Client: What is the target, and where does the binder sit?

Consultant: It is bacterial D-aminoacyl-tRNA deacylase, which removes D-amino acids from tRNA. The site is a sheet edge and its neighboring loops, where a 64-residue minibinder lays its second strand and first helix.

Client: Here is the target sequence: MRAVIQRVKRASVEVEENTIGKIGYGLLILLGIEAEDTDEDFEYIYKKTTNLRIFDDENGVMNLSIKDINGEILVVSQFTLYGDVRKGNRPSYVRAAKFDSGINFYNKFIEKLKEDSIKVESGKYGADMDVEFLNHGPVTILLDSRKEF

And the starting binder: GDPRRMMVVTSDKKKAERVIIAITQVPGLEMMRISVRRGEPVKIILTGLTPRARAAVEEIVRRQ

Backbone model:
Amino acid sequence: MRAVIQRVKRASVEVEENTIGKIGYGLLILLGIEAEDTDEDFEYIYKKTTNLRIFDDENGVMNLSIKDINGEILVVSQFTLYGDVRKGNRPSYVRAAKFDSGINFYNKFIEKLKEDSIKVESGKYGADMDVEFLNHGPVTILLDSRKEF
Amino acid sequence: GDPRRMMVVTSDKKKAERVIIAITQVPGLEMMRISVRRGEPVKIILTGLTPRARAAVEEIVRRQ
């Protein structure tokens, strides 16, 4: 499981020309889920994401997490999902299983953020989208539960 | 066109992710818009580019 985490001053996602998710100060997360991902992969990415100390404290030191600043999170889907699903000439049981597994972990990530009282917005898993954001930093973090980065 | 605006178009979704990661590390970038459509290239629109930031982005795109 992978996450690209971007510190933002604001971010939004549009589906069919409608803004369906919008945040202020916080994180934009591009969440990538593989068919072989397990609950252990999920827990690693989730804990790392919510505990990352990439926000400045009063002394200008990156010591604060998203929770510490009461920040917001926008979760969107990995781009490779959109390529793999549409380029097939016939339905594939492997691609269908990957999509179903992906939507379950995607939804679990969002629901767990809500359970932890983090304000979360999201796109629609697998839908065509426009994502717009204002960089803050720059600060971009790559997480990989298989540590292949 | 506007030298402070640039559009990057790529058909490879993995390349698009690598390019976005590298571009988001360029100092002075402000706004970024990414359009993702099934069966179509990823479009990345940058605004507020300085000449130095533009050159850095062009180099990133060329290397990927």

How are variants compared?

Consultant: Structures and binding effects alike come from computed models of the complex, not measurements. Each variant is compared with the parent sequence, the best design so far.

Client: What does Ile34→Ala do in the binder's strand?

Consultant: It gives a large predicted loss. Isoleucine rests against target Phe79 and Phe133 while its backbone pairs with Val131. The alanine variant has no reliable placement, probably because a methyl group cannot cover those rings.

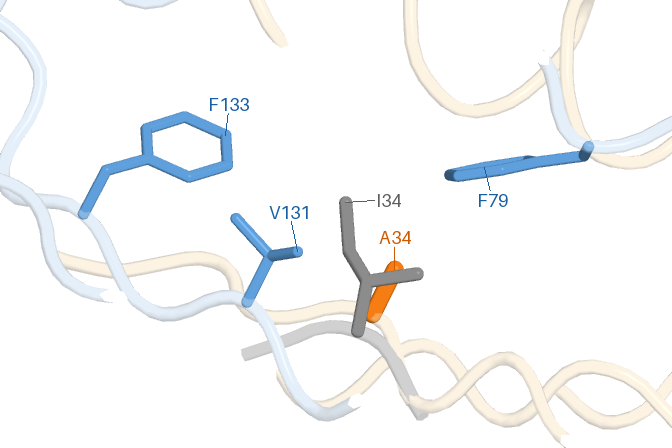
Ile34→Ala overlaid on the parent's pose, with the old side chain gray, the new one orange, and target Phe79, Val131 and Phe133 blue. In every panel, a dashed line is a polar contact in that particular model; the text goes by what most predictions agree on, which may be fewer bonds.

Client: And Gly39→Asn, in the loop after that strand?

Consultant: That is predicted to destabilize the complex. Glycine grazes target Arg86, asparagine makes no lasting contact, and binder Val36 loses target Tyr82. The loop may need glycine's flexibility.

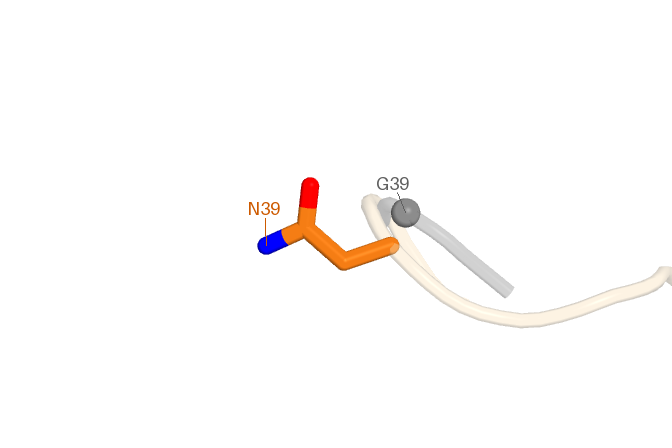
Gly39→Asn, with no target residue near enough to draw.

Client: What about Thr24→Tyr in the helix?

Consultant: The predicted loss is large. Threonine hydrogen-bonds to target Gln6 and Thr140 and touches Phe133. With tyrosine the binder's position becomes uncertain, suggesting that the rigid ring fits poorly.

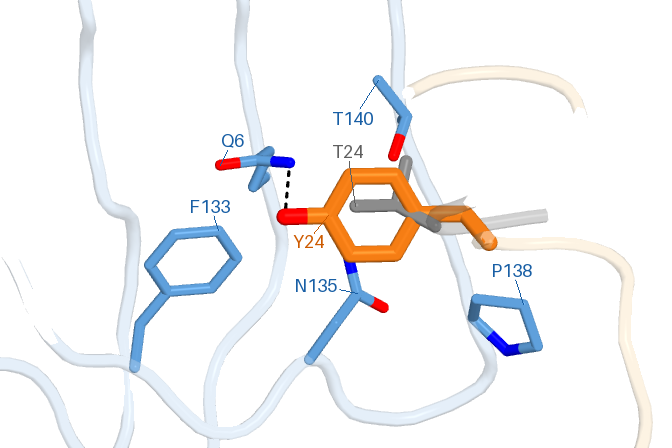
Thr24→Tyr among target Gln6, Phe133 and Thr140.

Client: How does Arg33→Ala fare on the strand?

Consultant: It is predicted to destabilize the complex strongly. Arginine forms salt bridges with target Glu14, Asp130 and Glu132. Alanine offers this acidic patch no charge, which may be why no convincing complex emerges.

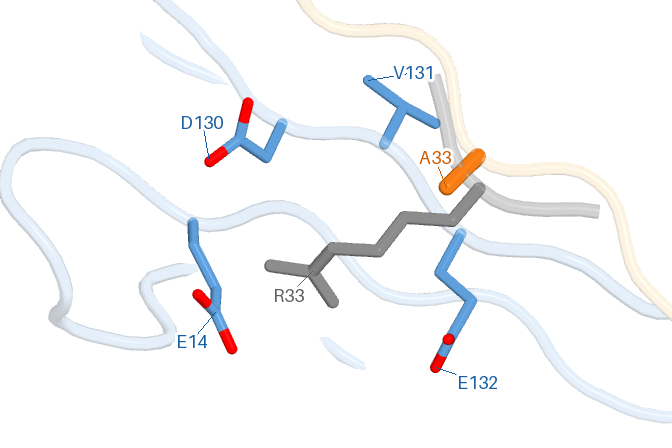
Arg33→Ala beside target Glu14, Asp130 and Glu132.

Client: And Arg38→Phe in the loop?

Consultant: A large predicted loss follows, with no dependable pose. Arginine hydrogen-bonds to the backbone of target Gly126, and its own backbone bonds to Asp128. An uncharged ring presumably suits these polar surroundings poorly.

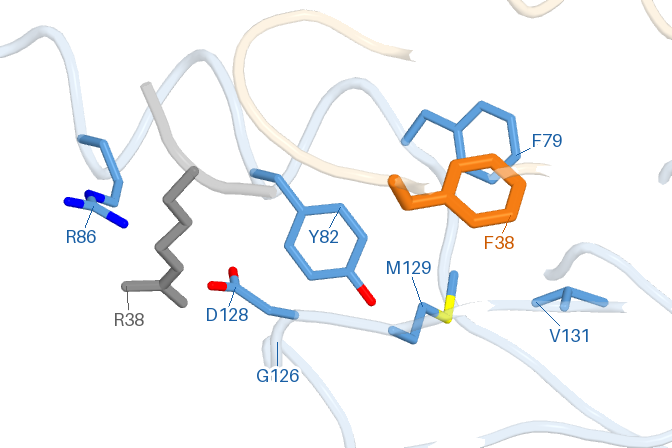
Arg38→Phe overlaid on the parent's pose, near target Tyr82, Gly126 and Asp128.

Client: What happens with Gln25→Lys in the helix?

Consultant: The swap is predicted to destabilize the complex severely, leaving its arrangement in doubt. Glutamine only brushes target Pro138 and Thr140, so the contacts do not explain this.

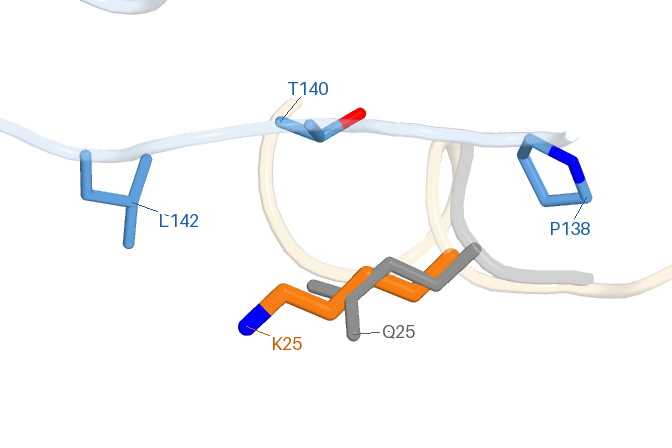
Gln25→Lys near target Pro138, Thr140 and Leu142.

Client: What does Arg33→Val do?

Consultant: It brings a large predicted loss and no trustworthy placement. Valine generally suits strands but, like alanine, cannot form salt bridges with the target's acidic patch. Both results point to arginine's charge and reach.

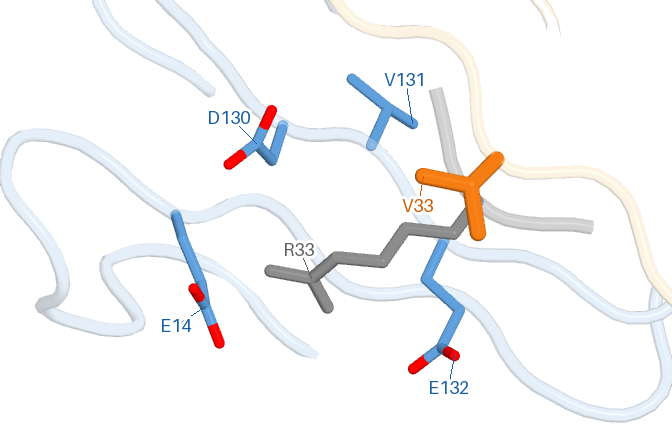
Arg33→Val facing target Glu14, Asp130 and Glu132.

Client: And Arg38→Lys?

Consultant: Predicted binding is about the same, so the parent sequence stays. The backbone bond to target Asp128 survives, though the Gly126 bond goes and binder Lys13 loses target Thr80. Given phenylalanine's result, a flexible, positive side chain may matter more than the Gly126 bond.

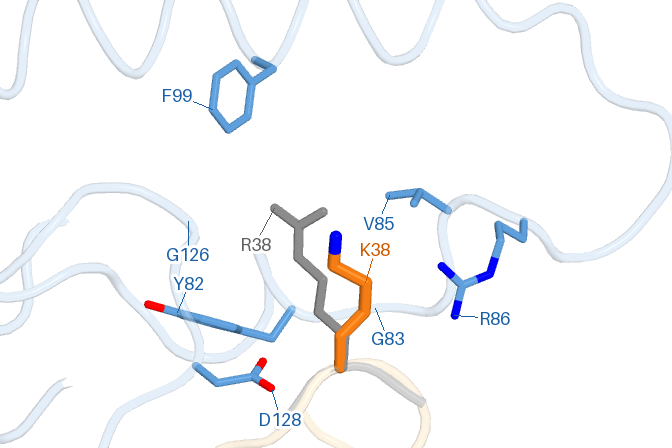
Arg38→Lys near target Tyr82, Gly126 and Asp128.

Client: How about Glu30→Pro, where the strand begins?

Consultant: This is a large predicted loss. Glutamate's backbone pairs with target Asn135, whereas proline holds no steady contact, plausibly because it lacks an amide hydrogen and distorts strands. Binder Glu17 and Val36 also lose packing against target Phe79 and Met129, respectively.

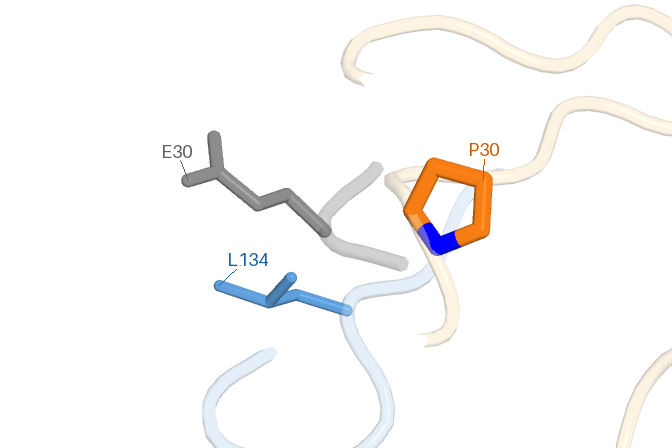
Glu30→Pro beside target Leu134.

Client: And Met32→Val, further along?

Consultant: It is predicted to destabilize the complex greatly. Methionine pairs with the backbone of target Phe133 and lies against that residue. Valine yields no credible pose, perhaps because it is too short to supply that packing.

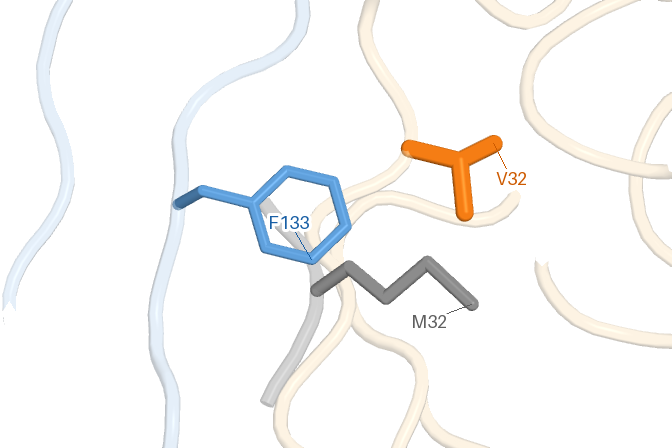
Met32→Val overlaid on the parent's pose, beside target Phe133.

Client: What about Leu29→Ile, in the loop before the strand?

Consultant: That gives a predicted gain and becomes the parent sequence. Leucine scarcely meets target Asn135, while isoleucine bonds to it through its backbone, so the earlier branching may reshape the loop. Binder Gln25 gains packing against target Thr140, although Glu17 loses target Phe79, and Met31 and Ile34 lose target Phe133.

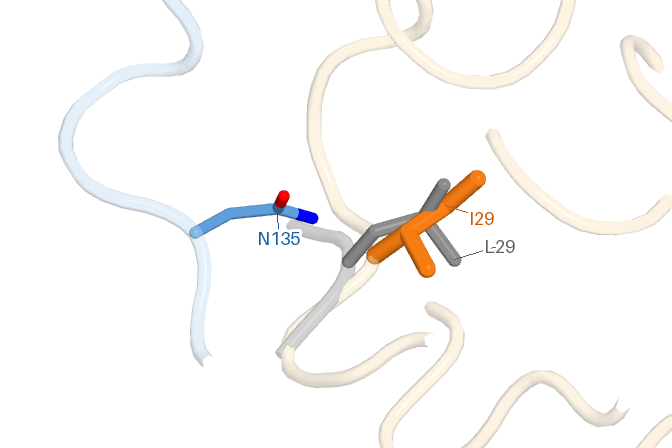
Leu29→Ile beside target Asn135.

Client: On that parent, what does Val36→Ile do at the strand's end?

Consultant: Predicted binding hardly moves, and valine stays. Both residues touch target Phe79 and pair with the Met129 backbone. Isoleucine adds packing against Met129, apparently to little effect.

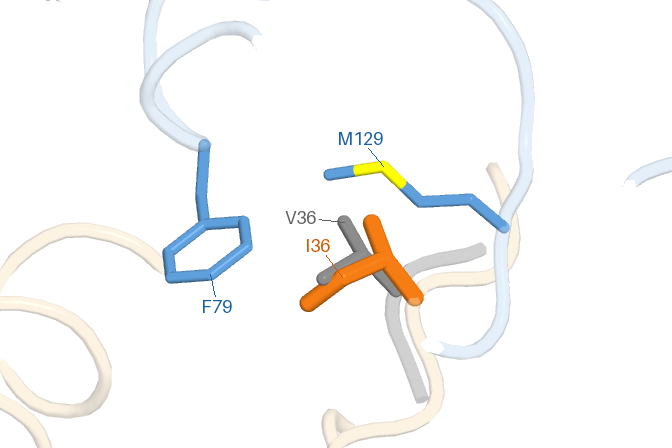
Val36→Ile against target Phe79 and Met129.

Client: And Ile29→Gln?

Consultant: A large predicted loss results. The backbone bond to target Asn135 fades to a glancing contact, and binder Glu17 and Glu30 lose packing against target Thr80 and Leu134, respectively. This fits the idea that isoleucine's shape positions the loop.

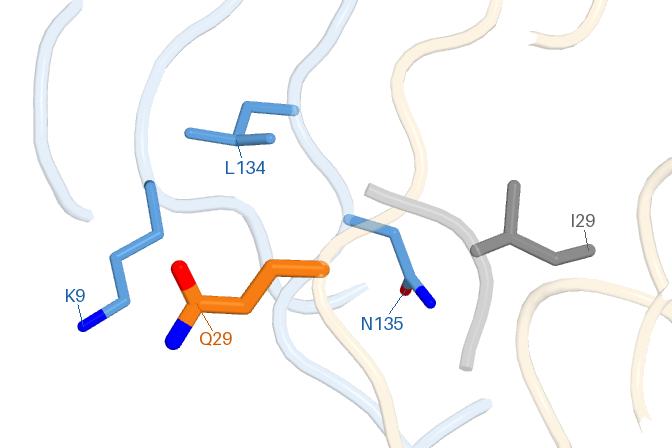
Ile29→Gln near target Lys9, Leu134 and Asn135, with the parent overlaid on the new pose.

Client: What comes of Arg37→Leu, just past the strand?

Consultant: It is predicted to destabilize the complex sharply. Arginine touches target Asp128, bonds to the Met129 backbone and forms a salt bridge with Asp130. Leucine's side chain can make neither polar interaction, a likely reason the binder finds no clear position.

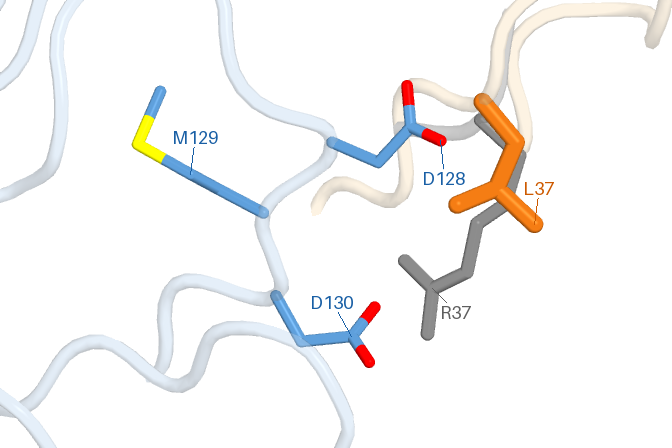
Arg37→Leu beside target Asp128, Met129 and Asp130.

Client: And Glu30→Asp?

Consultant: The predicted loss is large, and the pose unreliable. In this parent, glutamate leans on target Leu134 and pairs with Asn135. Aspartate keeps the charge, so its shorter reach or weaker preference for strands may be responsible.

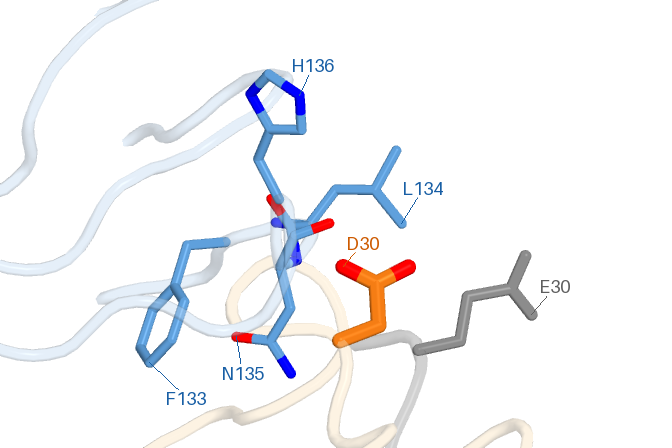
Glu30→Asp overlaid on the parent's pose, near target Leu134 and Asn135.

Client: How does Val36→His compare?

Consultant: It comes out about level in the predictions and is not kept. Histidine retains the contacts with target Phe79 and Met129 and adds a bond to the Phe79 backbone. That may be offset as binder Glu17 loses target Thr80 and Arg38 loses target Gly126.

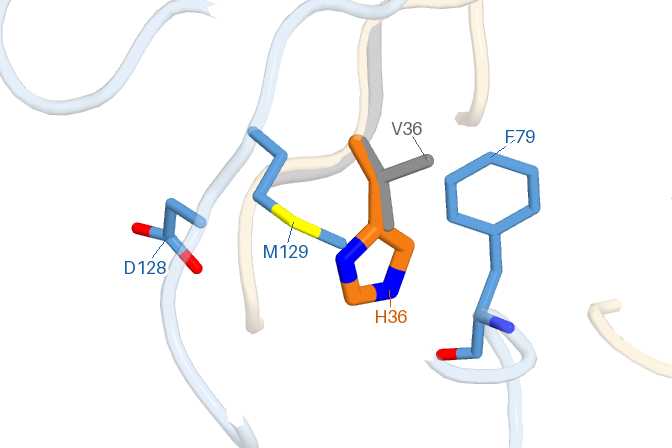
Val36→His near target Phe79, Asp128 and Met129.

Client: What about Thr24→Met in the helix?

Consultant: This swap is predicted to stabilize the complex and joins Ile29 in the parent sequence. Threonine here touches target Gln6 and bonds through its backbone to Thr140. Methionine keeps both, adds a backbone bond to Gln6 and reaches target Val4, Leu30 and Phe133. Its flexible, nonpolar chain seems to fit where tyrosine's ring cannot. Binder Ile34 also regains target Phe133, while Arg38 loses its bond to target Gly126.

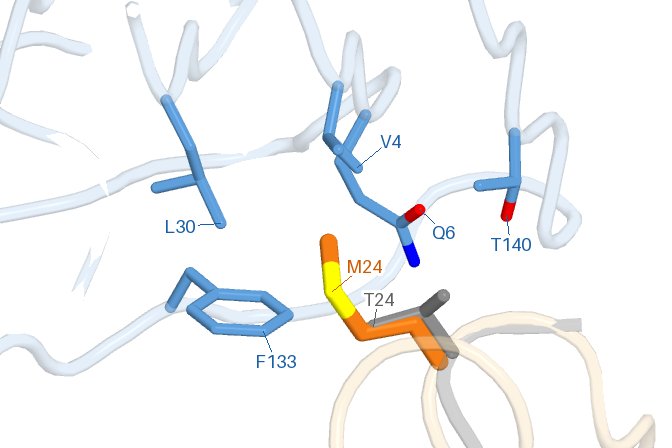
Thr24→Met among target Val4, Gln6, Leu30, Phe133 and Thr140.

Client: And Val26→Ile, in the loop after the helix?

Consultant: No real change is predicted, so valine remains. Either residue only skims target Pro138, leaving the extra carbon little apparent use.

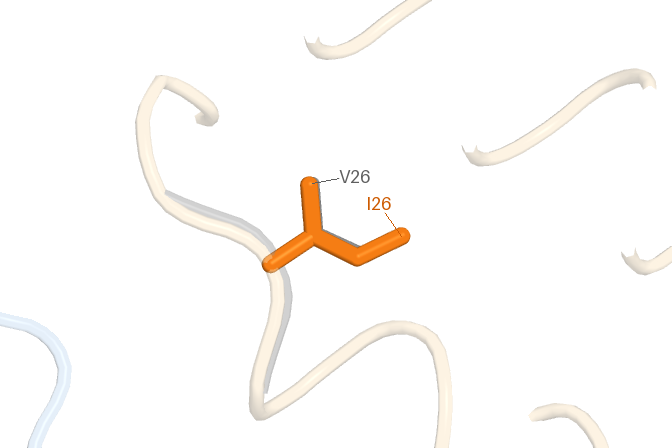
Val26→Ile, with no target residue close enough to show.

Client: What does Met31→Glu do on the strand?

Consultant: The prediction is essentially neutral, and methionine stays. It lies against target Glu132 and Leu134. Glutamate gains a salt bridge with target Arg10 but loses Leu134 and puts negative charge beside Glu132, so the effects may cancel.

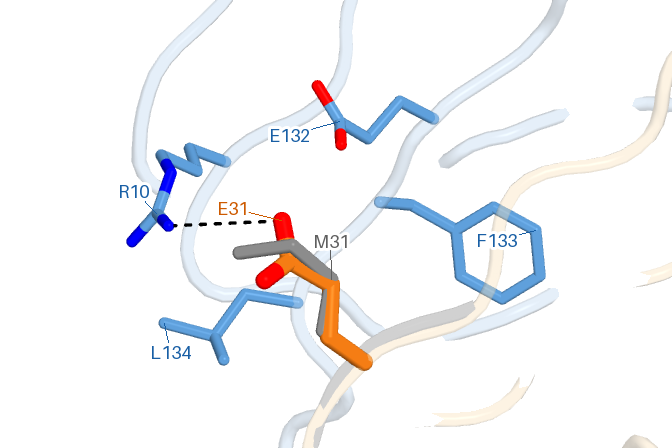
Met31→Glu near target Arg10, Glu132 and Leu134.

Client: Which design ranks best overall?

Consultant: The one carrying Leu29→Ile and Thr24→Met, with a confidently modelled interface and a large predicted gain over the start. Its sequence is: GDPRRMMVVTSDKKKAERVIIAIMQVPGIEMMRISVRRGEPVKIILTGLTPRARAAVEEIVRRQ

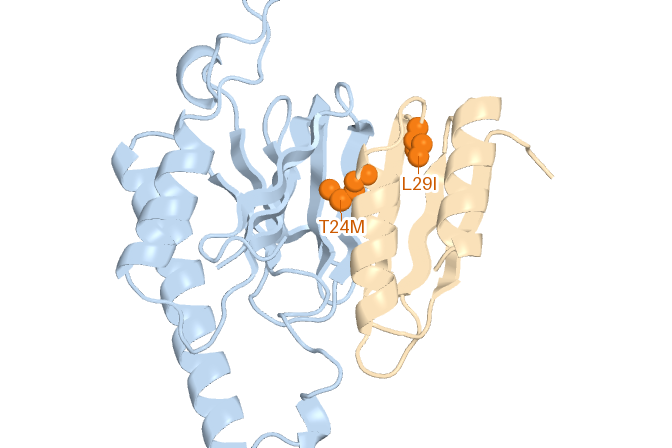
The final complex, with the target pale blue, the binder pale orange and side chains that differ from the start as orange spheres.

Client: So what does this target want from a binder?

Consultant: The predictions favor a strand whose backbone pairs with target Met129, Val131, Phe133 and Asn135, preceded by isoleucine at binder position 29. They favor nonpolar cover for target Phe79 and Phe133 from binder Met32 and Ile34, with a flexible Met24 reaching toward target Val4 and Leu30. Long, positive side chains at binder positions 33 and 37 suit the acidic patch around target Asp130, and position 38 accepts arginine or lysine.

Binder positions 26, 31 and 36 tolerate the swaps tried. The predictions argue against shortening residues 32 to 34, placing aromatic rings at 24 or 38, or using glutamine at 29, proline or aspartate at 30, or leucine at 37. They also favor keeping Gln25 and Gly39, a reminder that a residue with little target contact is not necessarily free to change.